Nanobody substitutions against a DUF4440 domain-containing protein

A tyrosine on one of the target's strands lies within reach of all three binding loops (CDRs) of the starting nanobody. The target is a DUF4440 domain-containing protein from Microbacteriaceae. All structures and binding outcomes here are computed, not measured.

Target sequence: MTTRDDQGRSVDQAQEALHEAMRGGDVSHLRELLYEGLAFELPGESVIGRAADLDAHASGATRFDKLSELHRSTLEHDGHGRTSSLVDIVVFDGGHRIEARMMYRRYWSIIEGRWQVVAGSAEPSA

Starting nanobody: QVQLQESGGGLVQAGGSLRLSCAASGNTFSSSVFGWYRQAPGKEREFVAAIFGKKVITYADSVKGRFTISRDNAKNTVYLQMNSLKPEDTAVYYCASWDGDYWGQGTQVTVSS

Predicted complex (target, then binder):
Amino acid sequence: MTTRDDQGRSVDQAQEALHEAMRGGDVSHLRELLYEGLAFELPGESVIGRAADLDAHASGATRFDKLSELHRSTLEHDGHGRTSSLVDIVVFDGGHRIEARMMYRRYWSIIEGRWQVVAGSAEPSA
Amino acid sequence: QVQLQESGGGLVQAGGSLRLSCAASGNTFSSSVFGWYRQAPGKEREFVAAIFGKKVITYADSVKGRFTISRDNAKNTVYLQMNSLKPEDTAVYYCASWDGDYWGQGTQVTVSS
């Protein structure tokens, strides 16, 4: 059974909205889709929160020139969900241009009527 | 297939403490994501805390600073230490696994004034 947020979205649709917001640097939509207490693990075991992630997008320190999803896997039950995305990225990050294939794993909950990412990780895929 | 069993609920006075346990059986516990949710009568189930790996931990604002989620991979168990309990923490608490679509059956926590 698929659970919907207040906007009628499944977690799959929330994942699509998140990737669109990342591609566009859309801080307003990122703020809505990322939980205030977000804990997100980057390669090398570094963990960032929502504020740092939003600041990186807002400042232009992180900018996606390409985010092309190759594969998505979604699992959803009773207001929580998991998404995995294999993506090809070209990202400008901290003054460096990075081309990589990445596996994004995100763990979602409906909080205050909206699907929000509460935790996740991004790892290079060989 | 992951199966979850909550325990440790009960009646406690406001300001008191309880420790909930969630015993997990099945596949690879150490790589899984676990969380706690709660549901008060007449309310929707709400997020409380989640743990991914060793250090990726998040809490709902209403419990931050009072509740601590942890895991013991040797015992395949997730814990929720609940301190400074308030009457509004009264609910059935559910353990959840994000890797198998399974919930526990819940454990009742009742905090009296």

Numbering runs sequentially along each chain, without an antibody scheme. Substitutions are always in the binder, and each design is made from and compared with the running best, initially the starting nanobody.

Problem 1. Does F52Y, in CDR2, improve on the running best?

Solution. No, predicted binding declines. Binder F52 rests against target Y107 and S121, whereas the tyrosine version cannot be placed reliably. The added hydroxyl may lack room or a hydrogen-bond partner.

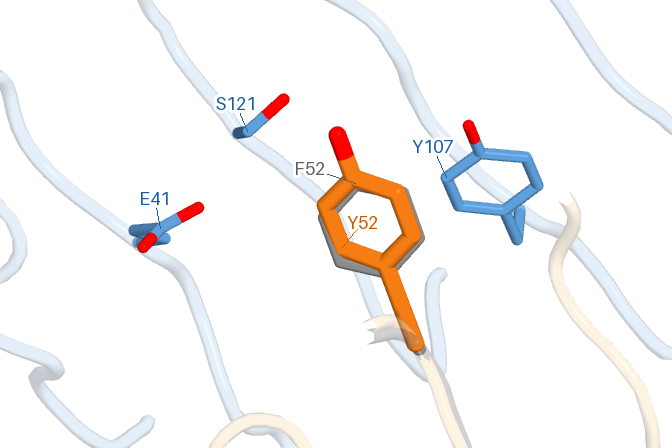
Binder F52Y near target E41, Y107 and S121, with the old side chain gray, the new one orange and target residues blue. Here and below, any dashes link polar atoms that lie close in one sampled model; the text goes by what most predictions agree on, which may be fewer bonds.

Problem 2. What is the expected binding outcome of F52L+D99P+G100I+D101R?

Solution. Probably greatly diminished binding, with no dependable model of the complex. In CDR3, proline removes the charge behind binder D99's salt bridge to target R82, isoleucine restricts a flexible glycine position near target L75, and arginine reverses the charge beside target H77. These effects cannot be separated from the CDR2 change.

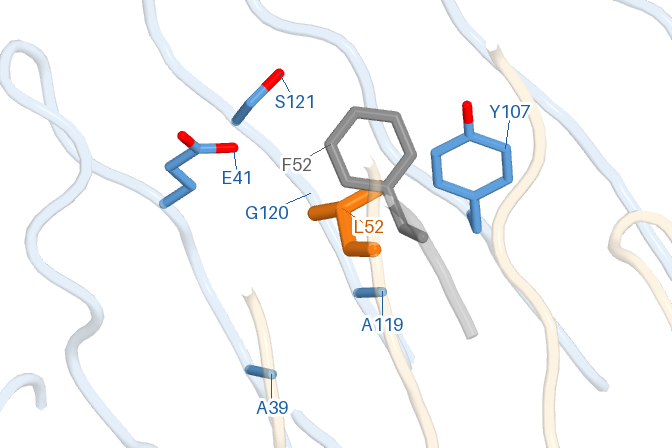
Binder F52L with target A39, E41, Y107 and A119 to S121.

Problem 3. Summarise the binding consequence of V33I+F52A+Y59N+D99E.

Solution. Reduced binding is predicted, and the pose is uncertain. Binder V33, in CDR1, and F52 both touch target Y107, so shrinking the ring to alanine may leave a gap that isoleucine cannot fill. The changes at binder Y59, whose backbone bonds to target Y35, and at the D99 salt bridge could also contribute.

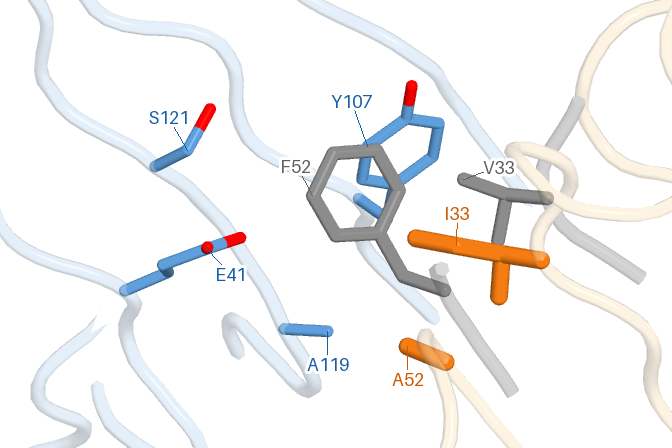
Binder F52A and V33I with target E41, Y107, A119 and S121.

Problem 4. Would you expect V56T+T58S+S97W+G100A to help the binder engage the target?

Solution. No, it is expected to hinder engagement, and no reliable pose emerges. In CDR2, V56 lies against target A39 and E41, while T58 touches target V118 and bonds to the G37 backbone. Both replacements give up nonpolar surface. CDR3 meanwhile gains bulk, notably where binder S97's backbone bonds to target H80. Any of these could be responsible.

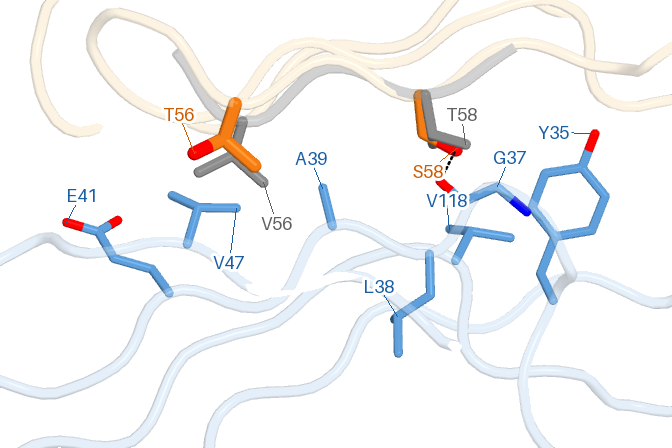
Binder T58S and V56T with target Y35, G37, A39, E41 and V118.

Problem 5. Compared with the running best, does D101K improve binding?

Solution. No, predicted binding falls sharply. Binder D101 sits against target H77, and the lysine version has no trustworthy pose. A long, positive side chain may be unsuitable on a loop that faces target histidines and R82.

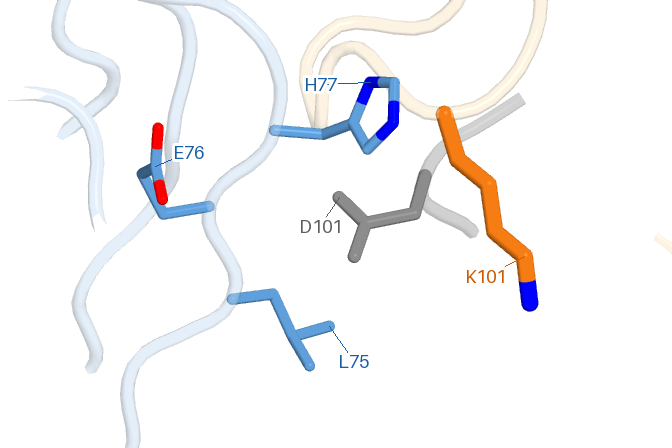
Binder D101K with target L75, E76 and H77.

Problem 6. What outcome is expected from V33Y+S97Y+W98R+D99E?

Solution. Probably much weaker binding, again without a reliable pose. Binder W98, in CDR3, covers target H80, G81 and Y107. Arginine would bring positive charge close to target R82, and the two new tyrosines may crowd the area, but no substitution is isolated.

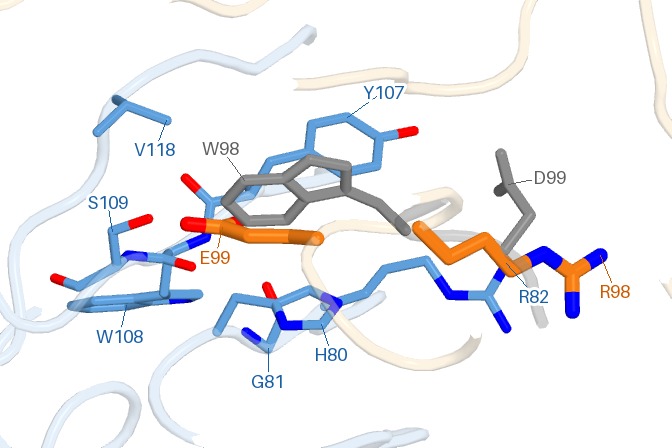
Binder W98R and D99E, laid onto the earlier pose, with target H80, G81, R82 and Y107.

Problem 7. Sum up the effect of F52L alone.

Solution. Greatly enhanced binding is predicted, and this becomes the running best. Leucine keeps the contact with target Y107 and touches G120 in place of S121. A branched, nonpolar side chain probably fits this strand surface better than a rigid ring. The decline in design 2 therefore points to its CDR3 substitutions.

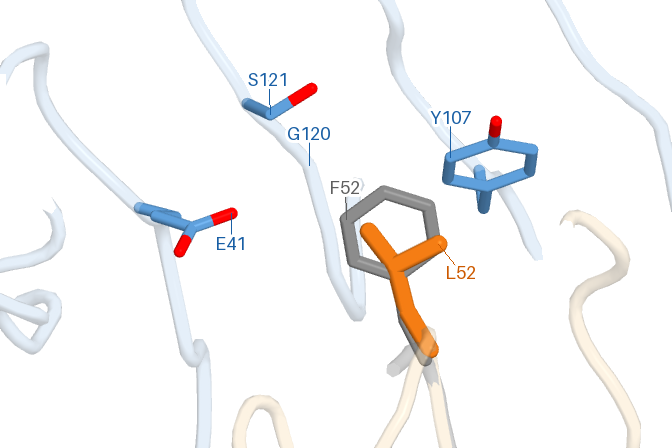
Binder F52L with target E41, Y107, G120 and S121.

Problem 8. Should V56G+W98L help the binder engage the target?

Solution. Yes, it is predicted to help, and both substitutions are carried forward. Binder G56 trades valine's contacts with target A39 and E41 for a backbone hydrogen bond to E41, and binder K54 gains one too. Binder L52 leaves target Y107 for E41 and A119. Removing the valine side chain may let CDR2 settle closer to this strand.

Binder L98 still touches target H80 and Y107 but loses tryptophan's hydrogen bonds to the G81 and W108 backbones, while framework F47 loses target Y35 and I111. The gain belongs to the pair, since neither is tried alone.

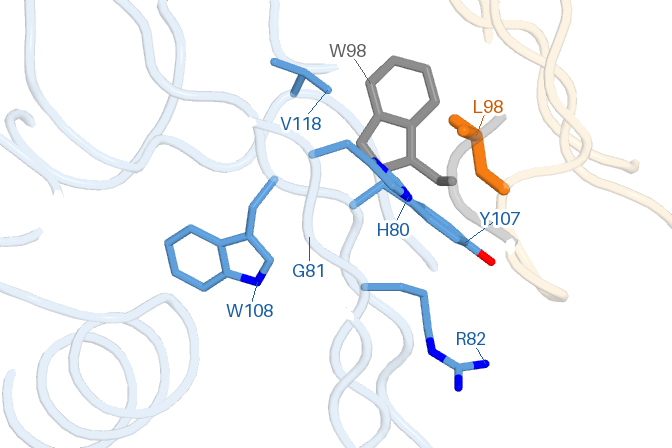
Binder W98L with target H80, G81, R82, Y107 and W108.

Problem 9. Does L52Y bind better than the running best?

Solution. No, a large decline is predicted. Binder L52 nestles against target E41, A119 and G120, while tyrosine leaves the pose unresolved. As in design 1, a large ring with a polar tip seems ill suited here.

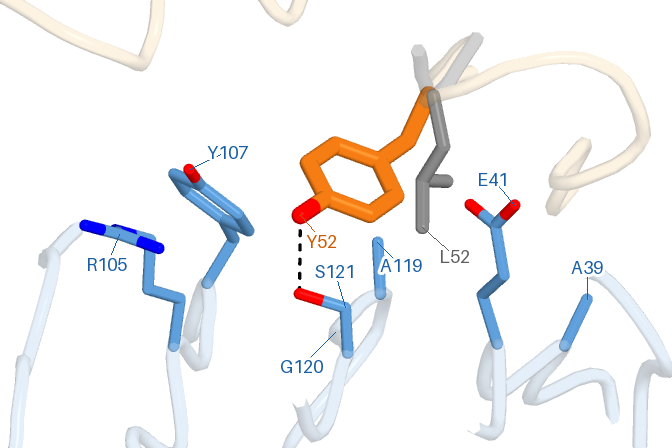
Binder L52Y with target A39, E41, Y107, A119 and G120.

Problem 10. What is the expected outcome of L52Y+G56A+D99E+D101S?

Solution. Probably greatly diminished binding. Binder Y52 touches target Y107, A119 and G120 but not E41. Binder A56 meets target A39 instead of bonding to E41, and binder K54 loses its hold on target E41 and L42.

In CDR3, D99 of the running best bonds through its backbone to target R82 and also hydrogen-bonds to Y107. Glutamate exchanges these for a salt bridge to R82, and binder S101 loses target H77. The new salt bridge apparently cannot offset so many losses.

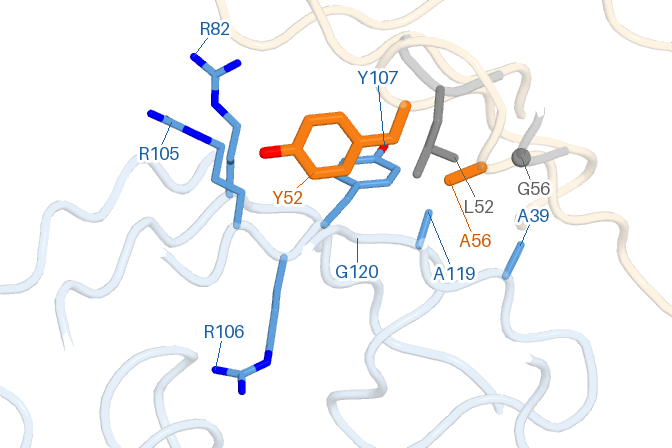
Binder L52Y and G56A with target A39, Y107, A119 and G120.

Problem 11. Summarise the binding consequence of L52V+G56S.

Solution. Strongly reduced binding is predicted. The shorter binder V52 touches target Y107 in place of E41, A119 and G120. Binder S56 only grazes the target, with no backbone bond to E41, and binder K54 again lets go of target E41 and L42. Either change might unseat CDR2.

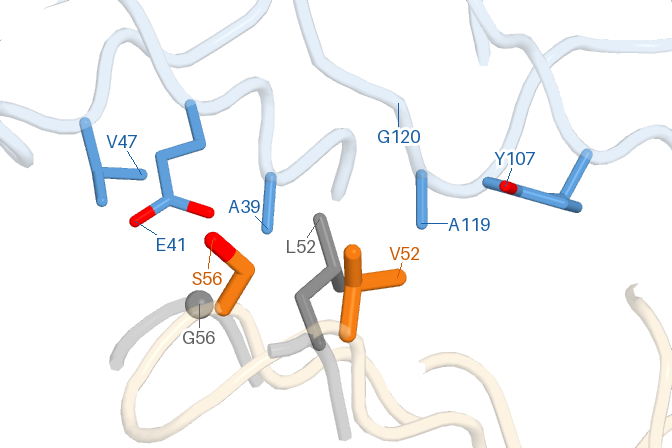
Binder L52V and G56S with target A39, E41, V47, Y107, A119 and G120.

Problem 12. Would you expect G56L to help engagement?

Solution. No, it is expected to hinder engagement badly, and no credible pose is found. Binder G56 bonds to target E41 through its backbone, and a leucine side chain probably obstructs that close approach. The starting valine is accommodated, but without this bond.

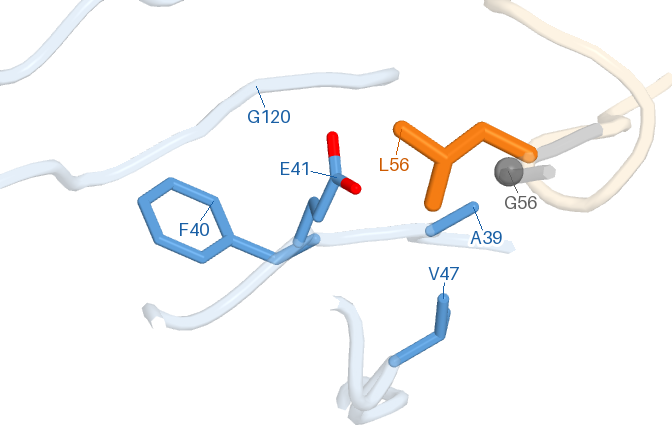
Binder G56L with target A39, F40, E41, V47 and G120.

Problem 13. Does V33T+G35L+K54R+K55G improve on the running best?

Solution. Yes, predicted binding improves, and all four are carried forward. In CDR1, T33 keeps valine's contact with target Y107 and adds a hydrogen bond through its hydroxyl. Binder L35 reaches the same ring, where glycine made no lasting contact, and binder L52 returns to it.

In CDR2, R54 preserves lysine's bonds to target E41 and the L42 backbone and its salt bridge to E123, gaining contact with E45 but losing a bond to G44. Binder G55 gives up target E45 and V47 yet keeps its backbone bond to E41. Framework Y37 loses its bond to target S109. Fuller enclosure of target Y107 may explain the net gain, though no single substitution can claim it.

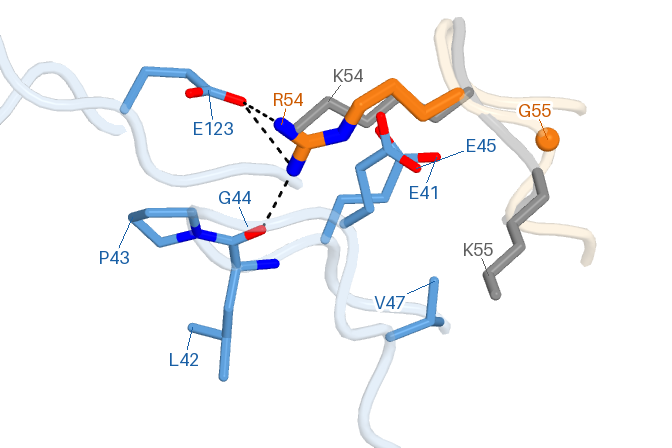
Binder K54R and K55G with target E41 to E45, V47 and E123.

Problem 14. What binding outcome is expected from D99N?

Solution. Probably much weaker binding. Binder D99 bonds to target R82 and Y107, whereas asparagine merely brushes R82 and R105. Binder T33 and L52 also lose target Y107. Since the two side chains are nearly the same size, aspartate's negative charge and hydrogen-bond acceptors probably matter beside these arginines.

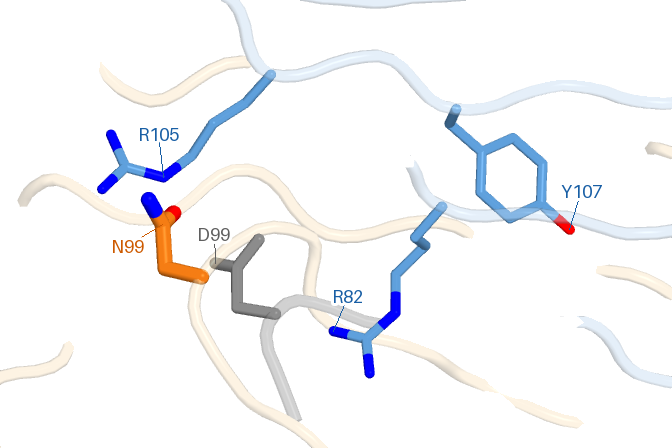
Binder D99N with target R82, R105 and Y107.

Problem 15. Sum up the effect of G53N+G56Q+L98E+D99Y.

Solution. Greatly reduced binding is predicted. Binder N53, like glycine, hardly meets target E41, and binder Q56 exchanges the E41 bond for contact with target V47. Binder E98 keeps a backbone bond to target R82 and touches Y107, but loses leucine's snug contact with G81 and R82. Binder Y99 makes neither of aspartate's bonds. The losses at 56 and 99 echo designs 12 and 14 and may both contribute.

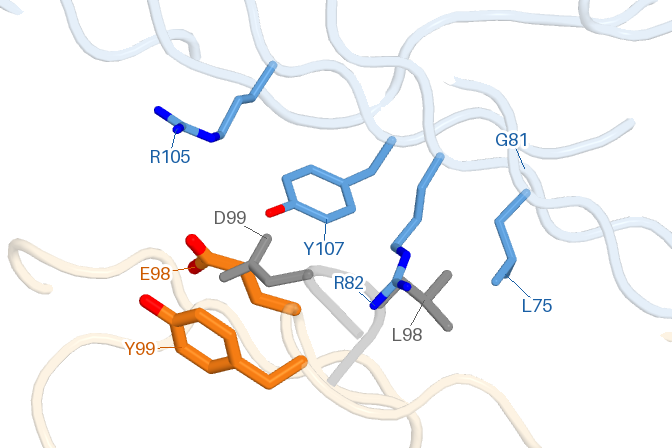
Binder L98E and D99Y with target L75, G81, R82, R105 and Y107.

Problem 16. Should G55Y+G56I+I57L+G100T help engagement?

Solution. No, it is predicted to hinder engagement severely, leaving the pose undetermined. Binder G55 and G56 both bond to target E41 through their backbones, while binder I57 and G100 make only glancing contacts. Bulk at 56 is a plausible cause, given design 12, though the other substitutions are not cleared.

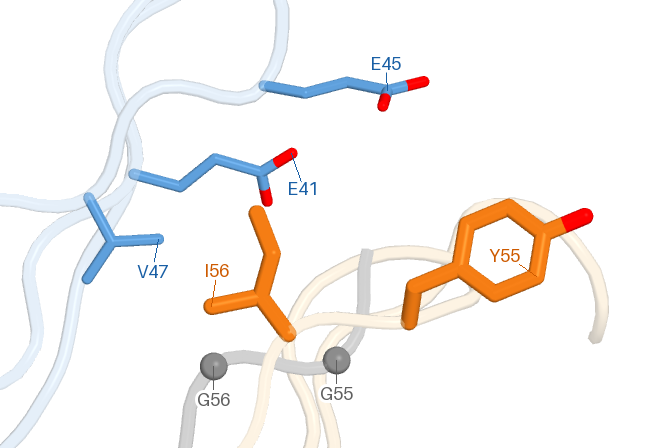
Binder G56I and G55Y with target E41, E45 and V47.

Problem 17. Against the running best, does T33E+R54S+T58V+D101T improve binding?

Solution. No, predicted binding drops steeply and the pose shifts. Binder E33 keeps its hold on target Y107 and adds a salt bridge to R82, but binder S54 loses arginine's links to target E41, L42, E45 and E123. Binder V58, lacking a hydroxyl, trades the bond to target G37 for contact with A39 and A119. Binder T101 bonds to target H77 through its backbone but loses L75. With binder G55 also releasing target E41, a loosened CDR2 probably outweighs the new salt bridge.

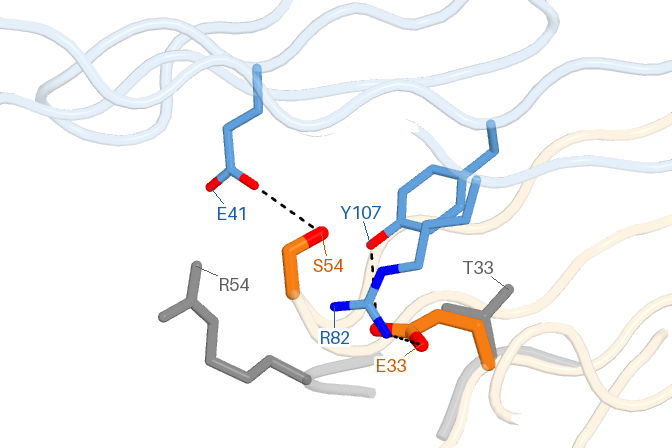
Binder R54S and T33E with target E41, R82 and Y107, the old binder laid onto the new pose.

Problem 18. What is the expected outcome of G53H+R54Y+I57W+T58H?

Solution. Probably greatly diminished binding, in a different pose. Binder Y54 abandons target E41 and E123 for G37 and A39, and binder H53 meets target V47. Binder H58 loses the bond to target G37 and lies against Y35, Y107 and V118, while binder W57 finds no steady partner. Four new rings, together with the lost positive charge, seem incompatible with the previous fit of CDR2.

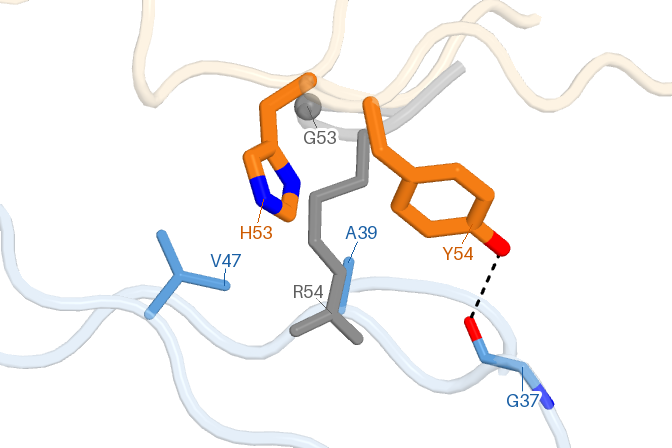
Binder R54Y and G53H with target G37, A39 and V47, the old binder laid onto the new pose.

The best overall is design 13, carrying V33T+G35L+F52L+K54R+K55G+V56G+W98L. It is predicted to bind far better than the starting nanobody, with a confidently modelled interface.

Final nanobody: QVQLQESGGGLVQAGGSLRLSCAASGNTFSSSTFLWYRQAPGKEREFVAAILGRGGITYADSVKGRFTISRDNAKNTVYLQMNSLKPEDTAVYYCASLDGDYWGQGTQVTVSS

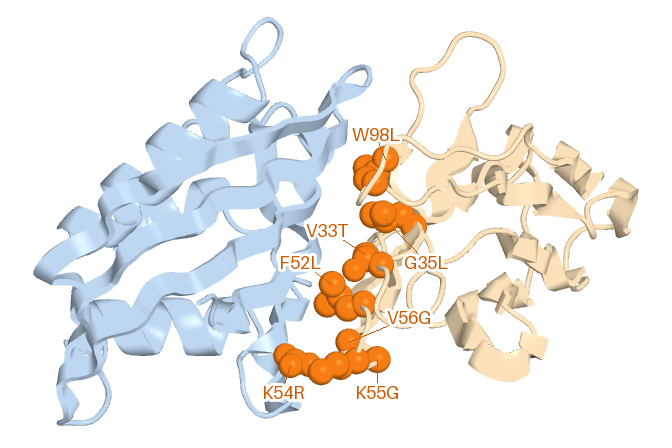
The final complex, with the target pale blue, the binder pale orange and side chains that differ from the start as orange spheres.

The predictions favor a binder that surrounds target Y107 with leucines at 35, 52 and 98 and hydrogen-bonds to it from T33 and D99. Single substitutions most directly support leucine at 52, aspartate at 99 and glycine at 56. That glycine joins binder G55 and R54 in backbone bonds to target E41, while a long, positive side chain at 54 reaches target E123. Binder T58 and Y59 bond to target G37 and Y35, D101 bonds to target H77, and framework Y37, R45, F47 and W103 cover target H80, V118 and H77.

The predictions disfavor aromatic rings at 52, bulk at 56, loss of the negative charge at 99 and a positive charge at 101. They also discourage gaining a salt bridge to target R82 at the expense of CDR2's close fit against target E41.